# Editing a nanobody against a Tsukamurella thioesterase domain-containing protein

The target was a thioesterase domain-containing protein from Tsukamurella, possibly a single domain of it: MTFQELVDYNASLPFNRWAGIEVLSADREEVVLRLERRDDLCQNVGGLHAALIAGVLENACGYALAMHPGAGGLVTQMDTQFLRPAQGEAFLAVGRVIKPGSKQSFSEADFFVEVDGARGPRFATARALIVPS

The starting nanobody, numbered sequentially along its chain, was: QVQLQESGGGLVQPGGSLRLSCAASGSLYDNNIMGWYRQTPGNQRELVATITSGDTPNYADSLKGRFTISRENAENTVYLQMNSLKPEDTAIYYCKYVEWDDDDDLYDYWGQGTQVTVSS

In silico complex, binder last:
């Protein structure tokens, strides 16, 4: 899948359009997603909702695998660590393939507060098992 | 406290090159971002480039390909290599240093600025 194909695919998803999930860059090394803060995306103390955090990390994991030729599938298991409240004005999720495979693949993702366009403090992580659909 | 010392500005002809540098000193956290902003009269400072302590760069879209940011972590120094300079690159260039502690509290610092002038 090319970068532009991933952008178009992501934009086709109603939840991702509603949340404002943007694909900033994508190649075989990594996928970078960006999300701007809105109050309706947040939970109790003004940080991003944990469900949204997990959803964006799942996208980053799956999208990273989609950049590999002939690869792809469904995330069937994901571990998520919520390290700190996600507080800030914008956020960057970075996904990478740990190991591609014909029967199962593994990806990982990290979620950072964006500081001046750069990856600032990390507030969440995930690892995902992806199987062909 | 963090102190920033900028250098490398000056006058250059169109098509020329300059290398800006900024050294950070004092009590520094390992988690930090260094970068460059520029400002023309009557306008807000605009991002030029940033780089993390892990050497991950980020550039303003319009400047990608002409400018390269890099850093030397042993000296806590950031560099901006500016090539193929144009008159519209004329501005005051400011170093910025942002760091965060174990509680993810952010602290930002600005340099004094260095003038870059691109003219015939």
């Amino acid at each position: 899948m090319t970068f532009q194909e991933l952008v178009d695919y992501n934009a086709s998803l109603p939840f991702n359009r509603w949340a404002g999930i943007e694909v900033l860059s994508a190649d075989r090394e990594e996928v970078v997603l960006r999300l701007e803060r809105r109050d309706d995306l947040c939970q109790n103390v003004g940080g991003l909702h944990a469900a949204l955090i997990a959803g964006v990390l799942e996208n980053a994991c799956g999208y990273a695998l989609a950049m590999h030729p002939g690869a792809g599938g469904l995330v069937t298991q994901m571990d998520t660590q919520f390290l700190r409240p996600a507080q800030g004005e914008a956020f960057l999720a970075v996904g990478r393939v740990i190991k591609p495979g014909s029967k199962q693949s593994f990806s990982e993702a990290d979620f950072f507060v964006e500081v001046d366009g750069a990856r600032g403090p990390r507030f969440a992580t995930a690892r995902a098992l992806i199987v062909p659909s | 406290q963090v102190q920033l010392q900028e250098s490398g500005g000056g006058l250059v002809q169109p098509g020329g090159s300059l290398r800006l540098s900024c050294a950070a000193s004092g009590s520094l956290y390992d988690n930090n971002i260094m970068g460059w902003y520029r400002q023309t009269p009557g306008n807000q400072r605009e991002l030029v480039a940033t780089i993390t302590s892990g050497d991950t760069p980020n550039y303003a879209d319009s400047l990608k390909g002409r400018f390269t940011i890099s850093r030397e972590n042993a000296e806590n120094t950031v560099y901006l290599q500016m090539n193929s300079l144009k008159p519209e690159d004329t501005a005051i260039y400011y170093c910025k240093y942002v760091e965060w502690d174990d509680d993810d509290d952010l602290y930002d610092y600005w340099g004094q600025g260095t003038q870059v002038t691109v003219s015939s």

All structures and outcomes described here were predicted by computation, and none was measured in an experiment.

(1) Asn58Arg, in the binder's CDR2, came out far behind the starting design, which served as the reference. Asn58 had rested against target Gly117, in a loop between strands. The mutant could not be placed reliably on the target, so the arginine's contacts were unknown. Glycine has no side chain and lets a partner approach the backbone closely, which suggested that a long, charged residue fitted poorly here. The edit was dropped.

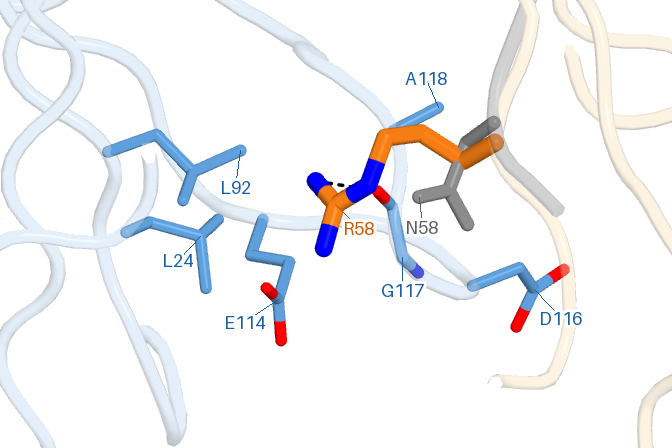
Asn58Arg is shown with target Leu24, Leu92, Glu114, Asp116, Gly117 and Ala118, with the old side chain in gray, the new one in orange and the target's residues in blue. Each close-up shows one of several predicted models, with close polar atoms joined by dashes; only those that persist from model to model count as bonds in the text.

(2) Leu106Val, in CDR3, fell far behind the reference in the prediction and was discarded. The leucine had lain against target Val115 and Pro121, a small nonpolar patch, whereas the valine mutant had no dependable binding position. Valine is also hydrophobic, but it is shorter and branches nearer the backbone, so it may have been unable to span the patch.

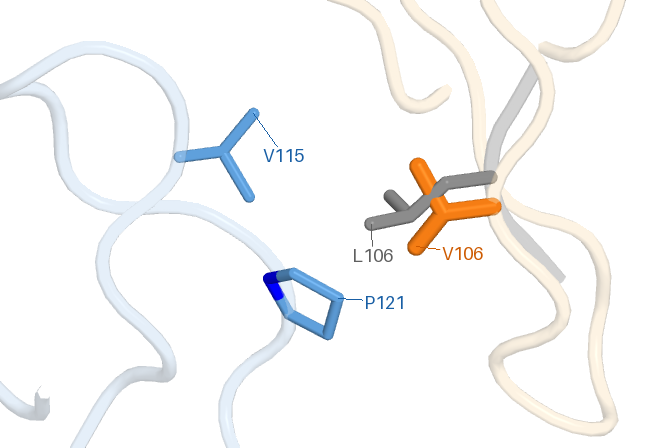
Leu106Val is shown beside target Val115 and Pro121.

(3) The CDR2 pair Thr50Lys/Thr52Trp trailed by a large margin, leaving the reference unchanged. Binder Thr50 had packed against target Asp116 and hydrogen-bonded to its backbone, while binder Thr52 had only grazed target Ala118 and Arg119. The mutant's placement was uncertain. A lysine would struggle to reproduce the short reach of a threonine hydroxyl, and tryptophan added considerable bulk, but the two effects could not be separated.

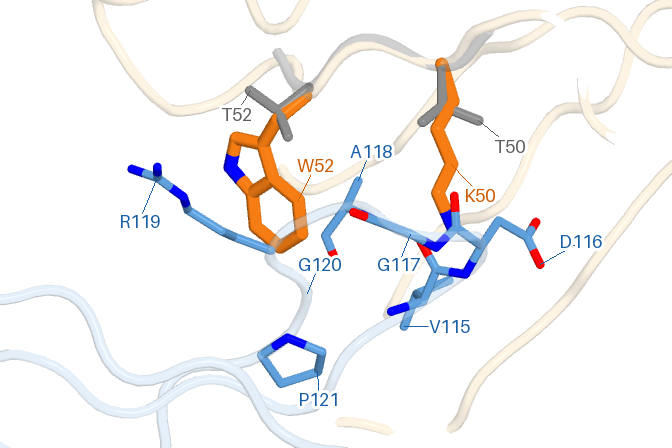
Thr50Lys/Thr52Trp is overlaid on the reference's pose, alongside target residues Val115 through Pro121.

(4) With Ile33Thr/Thr52Glu, in CDR1 and CDR2, the design came out far behind, and neither edit was kept. Binder Ile33 had covered target Val115 and Ala118, and binder Thr52 had sat at the edge of target Ala118 and Arg119. No trustworthy complex emerged for the mutant. Threonine may have supplied too little nonpolar surface at position 33. Glutamate might have been expected to attract Arg119, but any such benefit did not rescue the pair.

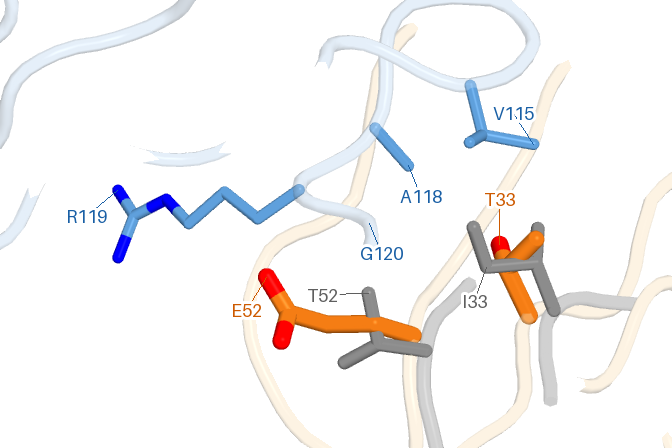
Ile33Thr/Thr52Glu is shown with target Val115, Ala118, Arg119 and Gly120.

(5) The prediction put Val98Trp/Asp104Ile, both in CDR3, far behind the reference, and the mutant was set aside. Binder Val98 had contacted target Val115. Binder Asp104 had lain against target Arg84 and Pro121, forming a salt bridge with the arginine. Tryptophan may have been too large for the space beside Val115, while isoleucine put a branched, nonpolar group into an acidic loop. With the new arrangement unresolved, neither edit could be singled out.

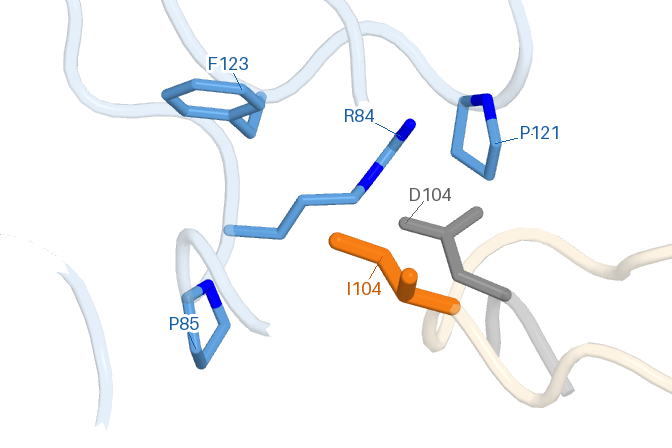
Asp104Ile is shown with target Arg84, Pro85, Pro121 and Phe123.

(6) Lys96Asn/Trp100His, another CDR3 pair, finished far behind and was not retained. Binder Lys96 had formed a salt bridge with target Asp116, and binder Trp100 had lain over target Gly120 and Pro121. The prediction did not settle on a position for this mutant. Asparagine is short and neutral, and histidine offers a much smaller ring surface, so lost charge pairing, lost packing or both could have been responsible.

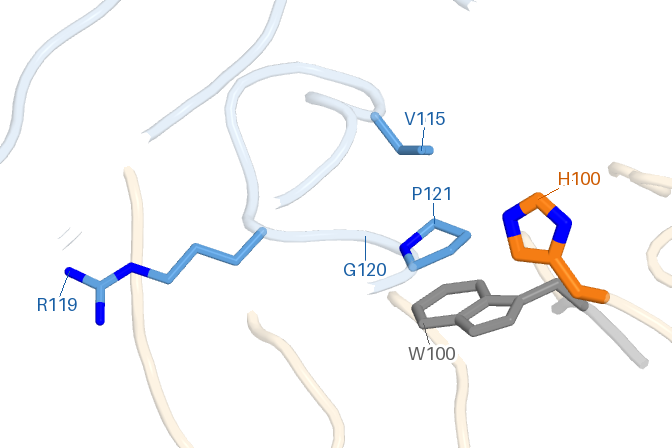
Trp100His is overlaid on the reference's pose, near target Val115, Arg119, Gly120 and Pro121.

(7) Asn58Lys/Trp100Tyr, spanning CDR2 and CDR3, came out a long way behind, so the reference stood. The original side chains had met target Gly117 and the target's Gly120–Pro121 stretch, respectively, and their replacements could not be located with confidence. Lysine resembled the arginine of mutant 1 in length and charge, which made position 58 a plausible cause. Tyrosine's smaller ring system may also have contributed.

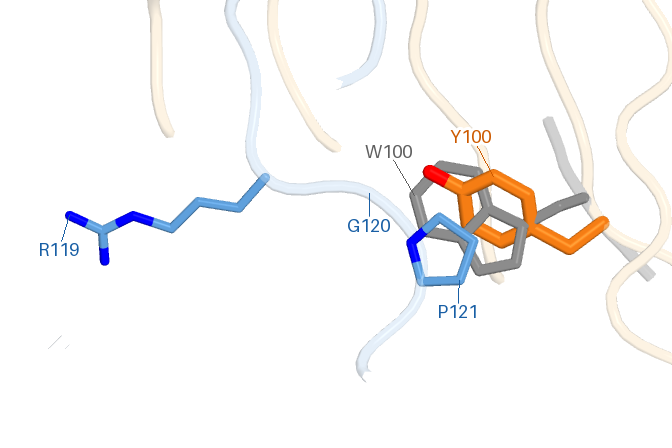
Trp100Tyr is shown with target Arg119, Gly120 and Pro121.

(8) Asn58Leu/Leu106Ile landed far behind in the prediction and was dropped. The edits altered the CDR2 contact with target Gly117 and the CDR3 contact with target Val115 and Pro121, and left no reliable complex to inspect. Leucine removed the polar amide at position 58. Isoleucine kept the size and hydrophobicity of position 106 but moved its branch point, which can be enough to disturb close packing. Either change could have mattered.

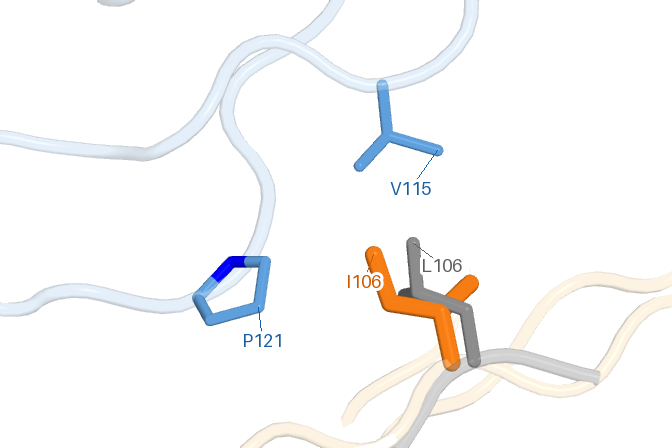
Leu106Ile is shown next to target Val115 and Pro121.

(9) Leu106Phe came out behind the reference, though by less than Leu106Val had, and was not kept. The mutant's position was too uncertain to show whether the ring took over leucine's contacts with target Val115 and Pro121. A smaller and a larger hydrophobic residue had now each lost ground as single edits. This suggested that the patch selected for leucine's shape as well as its nonpolar character.

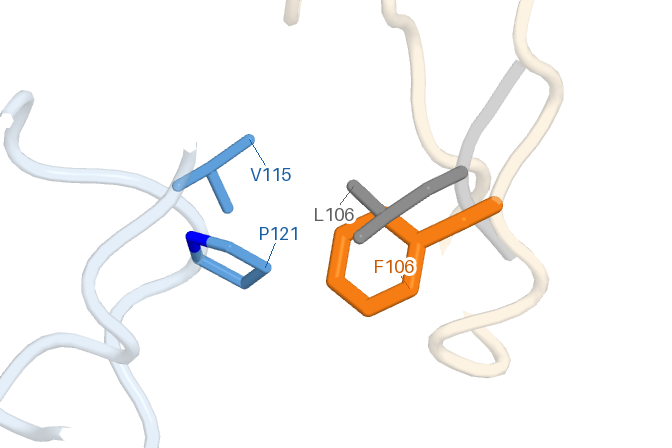
Leu106Phe is shown with target Val115 and Pro121.

(10) Thr56Asn/Asp104Gly, in CDR2 and CDR3, came out ahead in the prediction and became the reference. Binder position 56 only brushed target Arg119, both before and after. At position 104, glycine gave up the salt bridge to target Arg84 and kept just a faint contact with that residue and target Pro121. The contacts therefore did not explain the gain. Glycine may have allowed CDR3 a more comfortable backbone shape, which the isoleucine of mutant 5 would not have offered, but neither edit was tested alone.

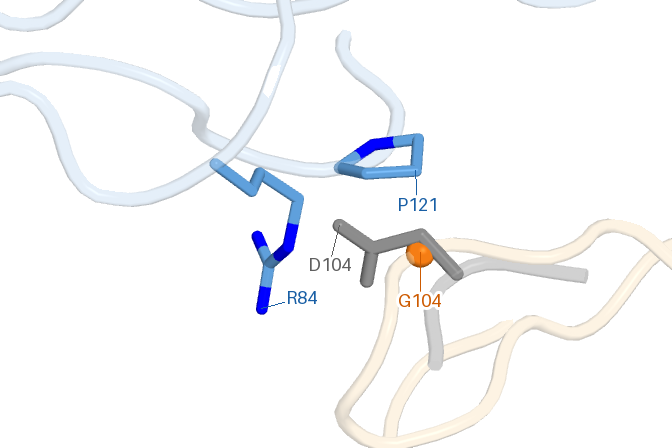
Asp104Gly is shown with target Arg84 and Pro121.

(11) Asn31Glu, in CDR1, moved the design ahead of the reference and was carried forward. The asparagine had made no consistent contact with the target, whereas the glutamate just reached target Arg84. Opposite charges attract without tight packing, so an acidic side chain near that arginine was a plausible source of the gain. Because the edit was made alone, the improvement could be assigned to it, although the mechanism remained an inference.

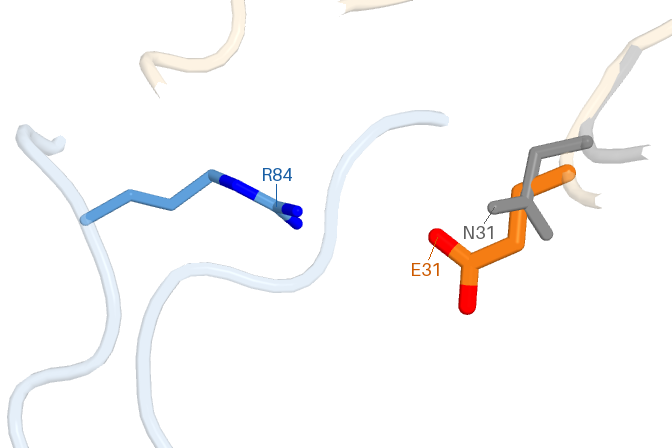
Asn31Glu is shown with target Arg84.

(12) Asn58Gln/Trp100Phe fell behind in the prediction, and the reference stayed as it was. In CDR2, asparagine's packing against target Gly117 gave way to glutamine's glancing contact with target Gly117 and Ala118. In CDR3, phenylalanine still covered target Gly120 and Pro121. Elsewhere, binder Glu31 gained a salt bridge to target Arg84, while the binder's framework residue Tyr37 stopped packing against target Asp116. A looser fit around the target's Asp116–Gly117 loop may have outweighed the new charge pair, though each edit's share was unknown.

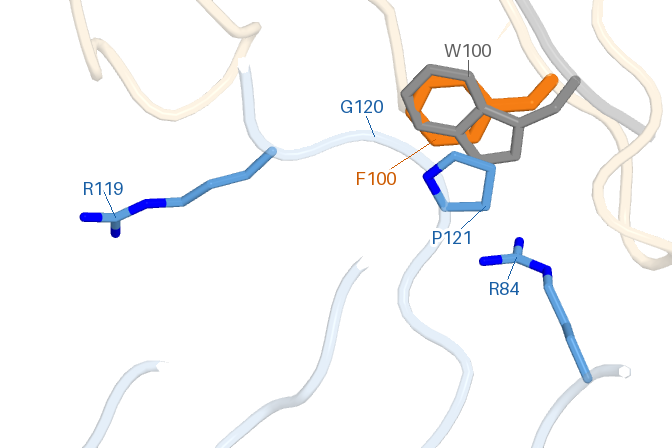
Trp100Phe is shown with target Arg84, Arg119, Gly120 and Pro121.

(13) Tyr29Lys/Val98Ile, in CDR1 and CDR3, came out ahead, and both edits entered the reference. Binder position 29 had no persistent target contact as either tyrosine or lysine. Binder Ile98 sat against target Val115, as the valine had. One extra carbon may have filled that space better without the bulk of the tryptophan in mutant 5. The contact partners were unchanged, however, and an indirect effect of Lys29 could not be excluded.

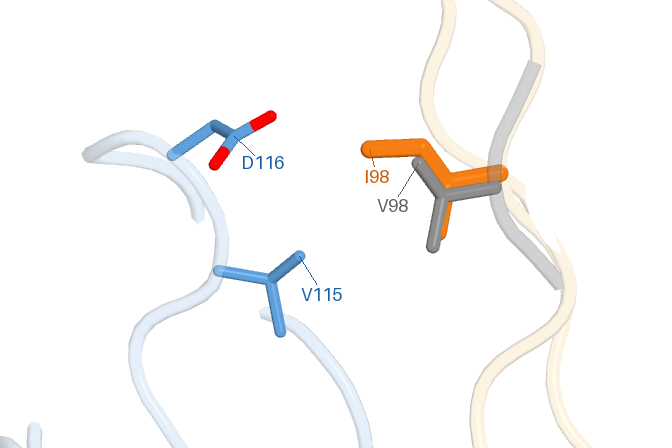
Val98Ile is shown with target Val115 and Asp116.

(14) Thr52Lys/Asp103Tyr, in CDR2 and CDR3, finished about level with the reference and was not adopted. By this stage binder Thr52 packed against target Arg119, and lysine kept that contact while adding a hydrogen bond to the arginine's backbone. Binder position 103 only skimmed target Arg84 and Pro85 with either side chain. Binder Asn58 gained a hydrogen bond to the backbone of target Asp116, but binder Asn56 lost the one it made to Arg119 in the reference. These gains and losses may have roughly cancelled.

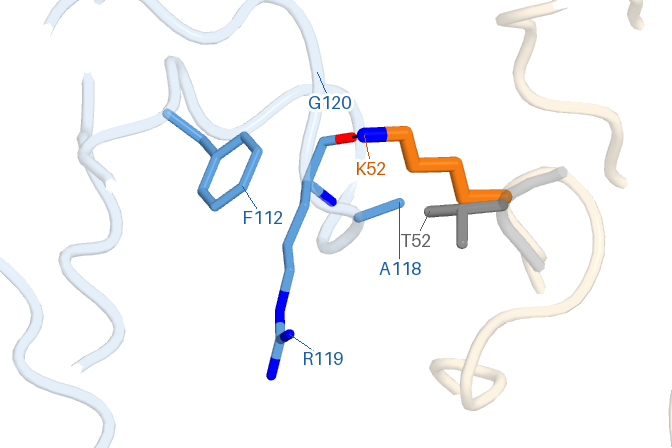
Thr52Lys is shown with target Phe112, Ala118, Arg119 and Gly120.

(15) The prediction placed Ile33Asn/Thr50Ser, in CDR1 and CDR2, behind the reference, and the pair was discarded. Position 33 exchanged its packing against target Val115 and Ala118 for a hydrogen bond to the backbone of target Arg119. Serine preserved position 50's hydrogen bond to the backbone of target Asp116. That aspartate also gained packing from binder Leu47 and a hydrogen bond from binder Asn58 to its backbone. The added contacts apparently did not repay the lost hydrophobic cover. This reading agreed with mutant 4, although position 33 was never edited alone.

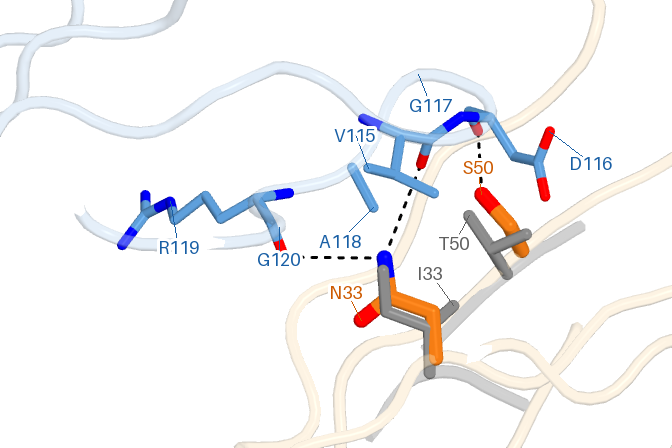
Ile33Asn/Thr50Ser is shown with target residues Val115 through Gly120.

The best design overall was mutant 13, which carried Tyr29Lys/Asn31Glu/Thr56Asn/Val98Ile/Asp104Gly. It came out far ahead of the starting nanobody, and its interface was predicted with confidence.

Its sequence was: QVQLQESGGGLVQPGGSLRLSCAASGSLKDENIMGWYRQTPGNQRELVATITSGDNPNYADSLKGRFTISRENAENTVYLQMNSLKPEDTAIYYCKYIEWDDDGDLYDYWGQGTQVTVSS

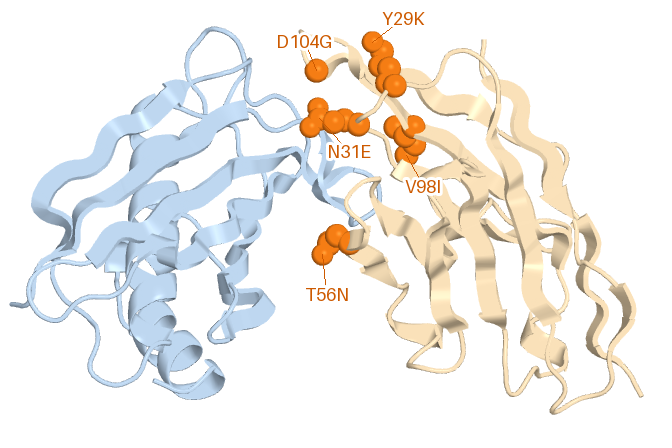
The whole final complex is shown with the target in pale blue, the binder in pale orange and the side chains that differ from the start as orange spheres.

The predictions favored a binder that fitted closely around the target's stretch from Val115 to Pro121. Target Asp116 was met by polar partners: a salt bridge from binder Lys96, a hydrogen bond and packing from binder Tyr37, and a hydrogen bond to its backbone from binder Thr50. Target Val115 suited medium-sized aliphatic side chains, supplied by binder Ile33, Ile98 and Leu106, with the clearest evidence for leucine at 106. The broad aromatic ring of binder Trp100 covered target Gly120 and Pro121, and the compact binder Asn58 sat against target Gly117.

The edges of the site allowed more change. Binder Thr52 and Asn56 lay against target Arg119, with the asparagine also hydrogen-bonding to it. Near target Arg84, which made a backbone hydrogen bond with binder Asp102, the predictions favored glutamate at binder position 31 and accepted glycine at 104 despite the lost salt bridge. They disfavored arginine at 58 and a smaller or larger hydrophobic residue at 106. On the weaker evidence of paired edits, they also disfavored other replacements at 58, polar residues at 33, lysine at 50, tryptophan at 52 or 98, loss of the charge at 96 and smaller rings at 100. Extra hydrogen bonds or salt bridges did not put a design ahead when the central packing was lost.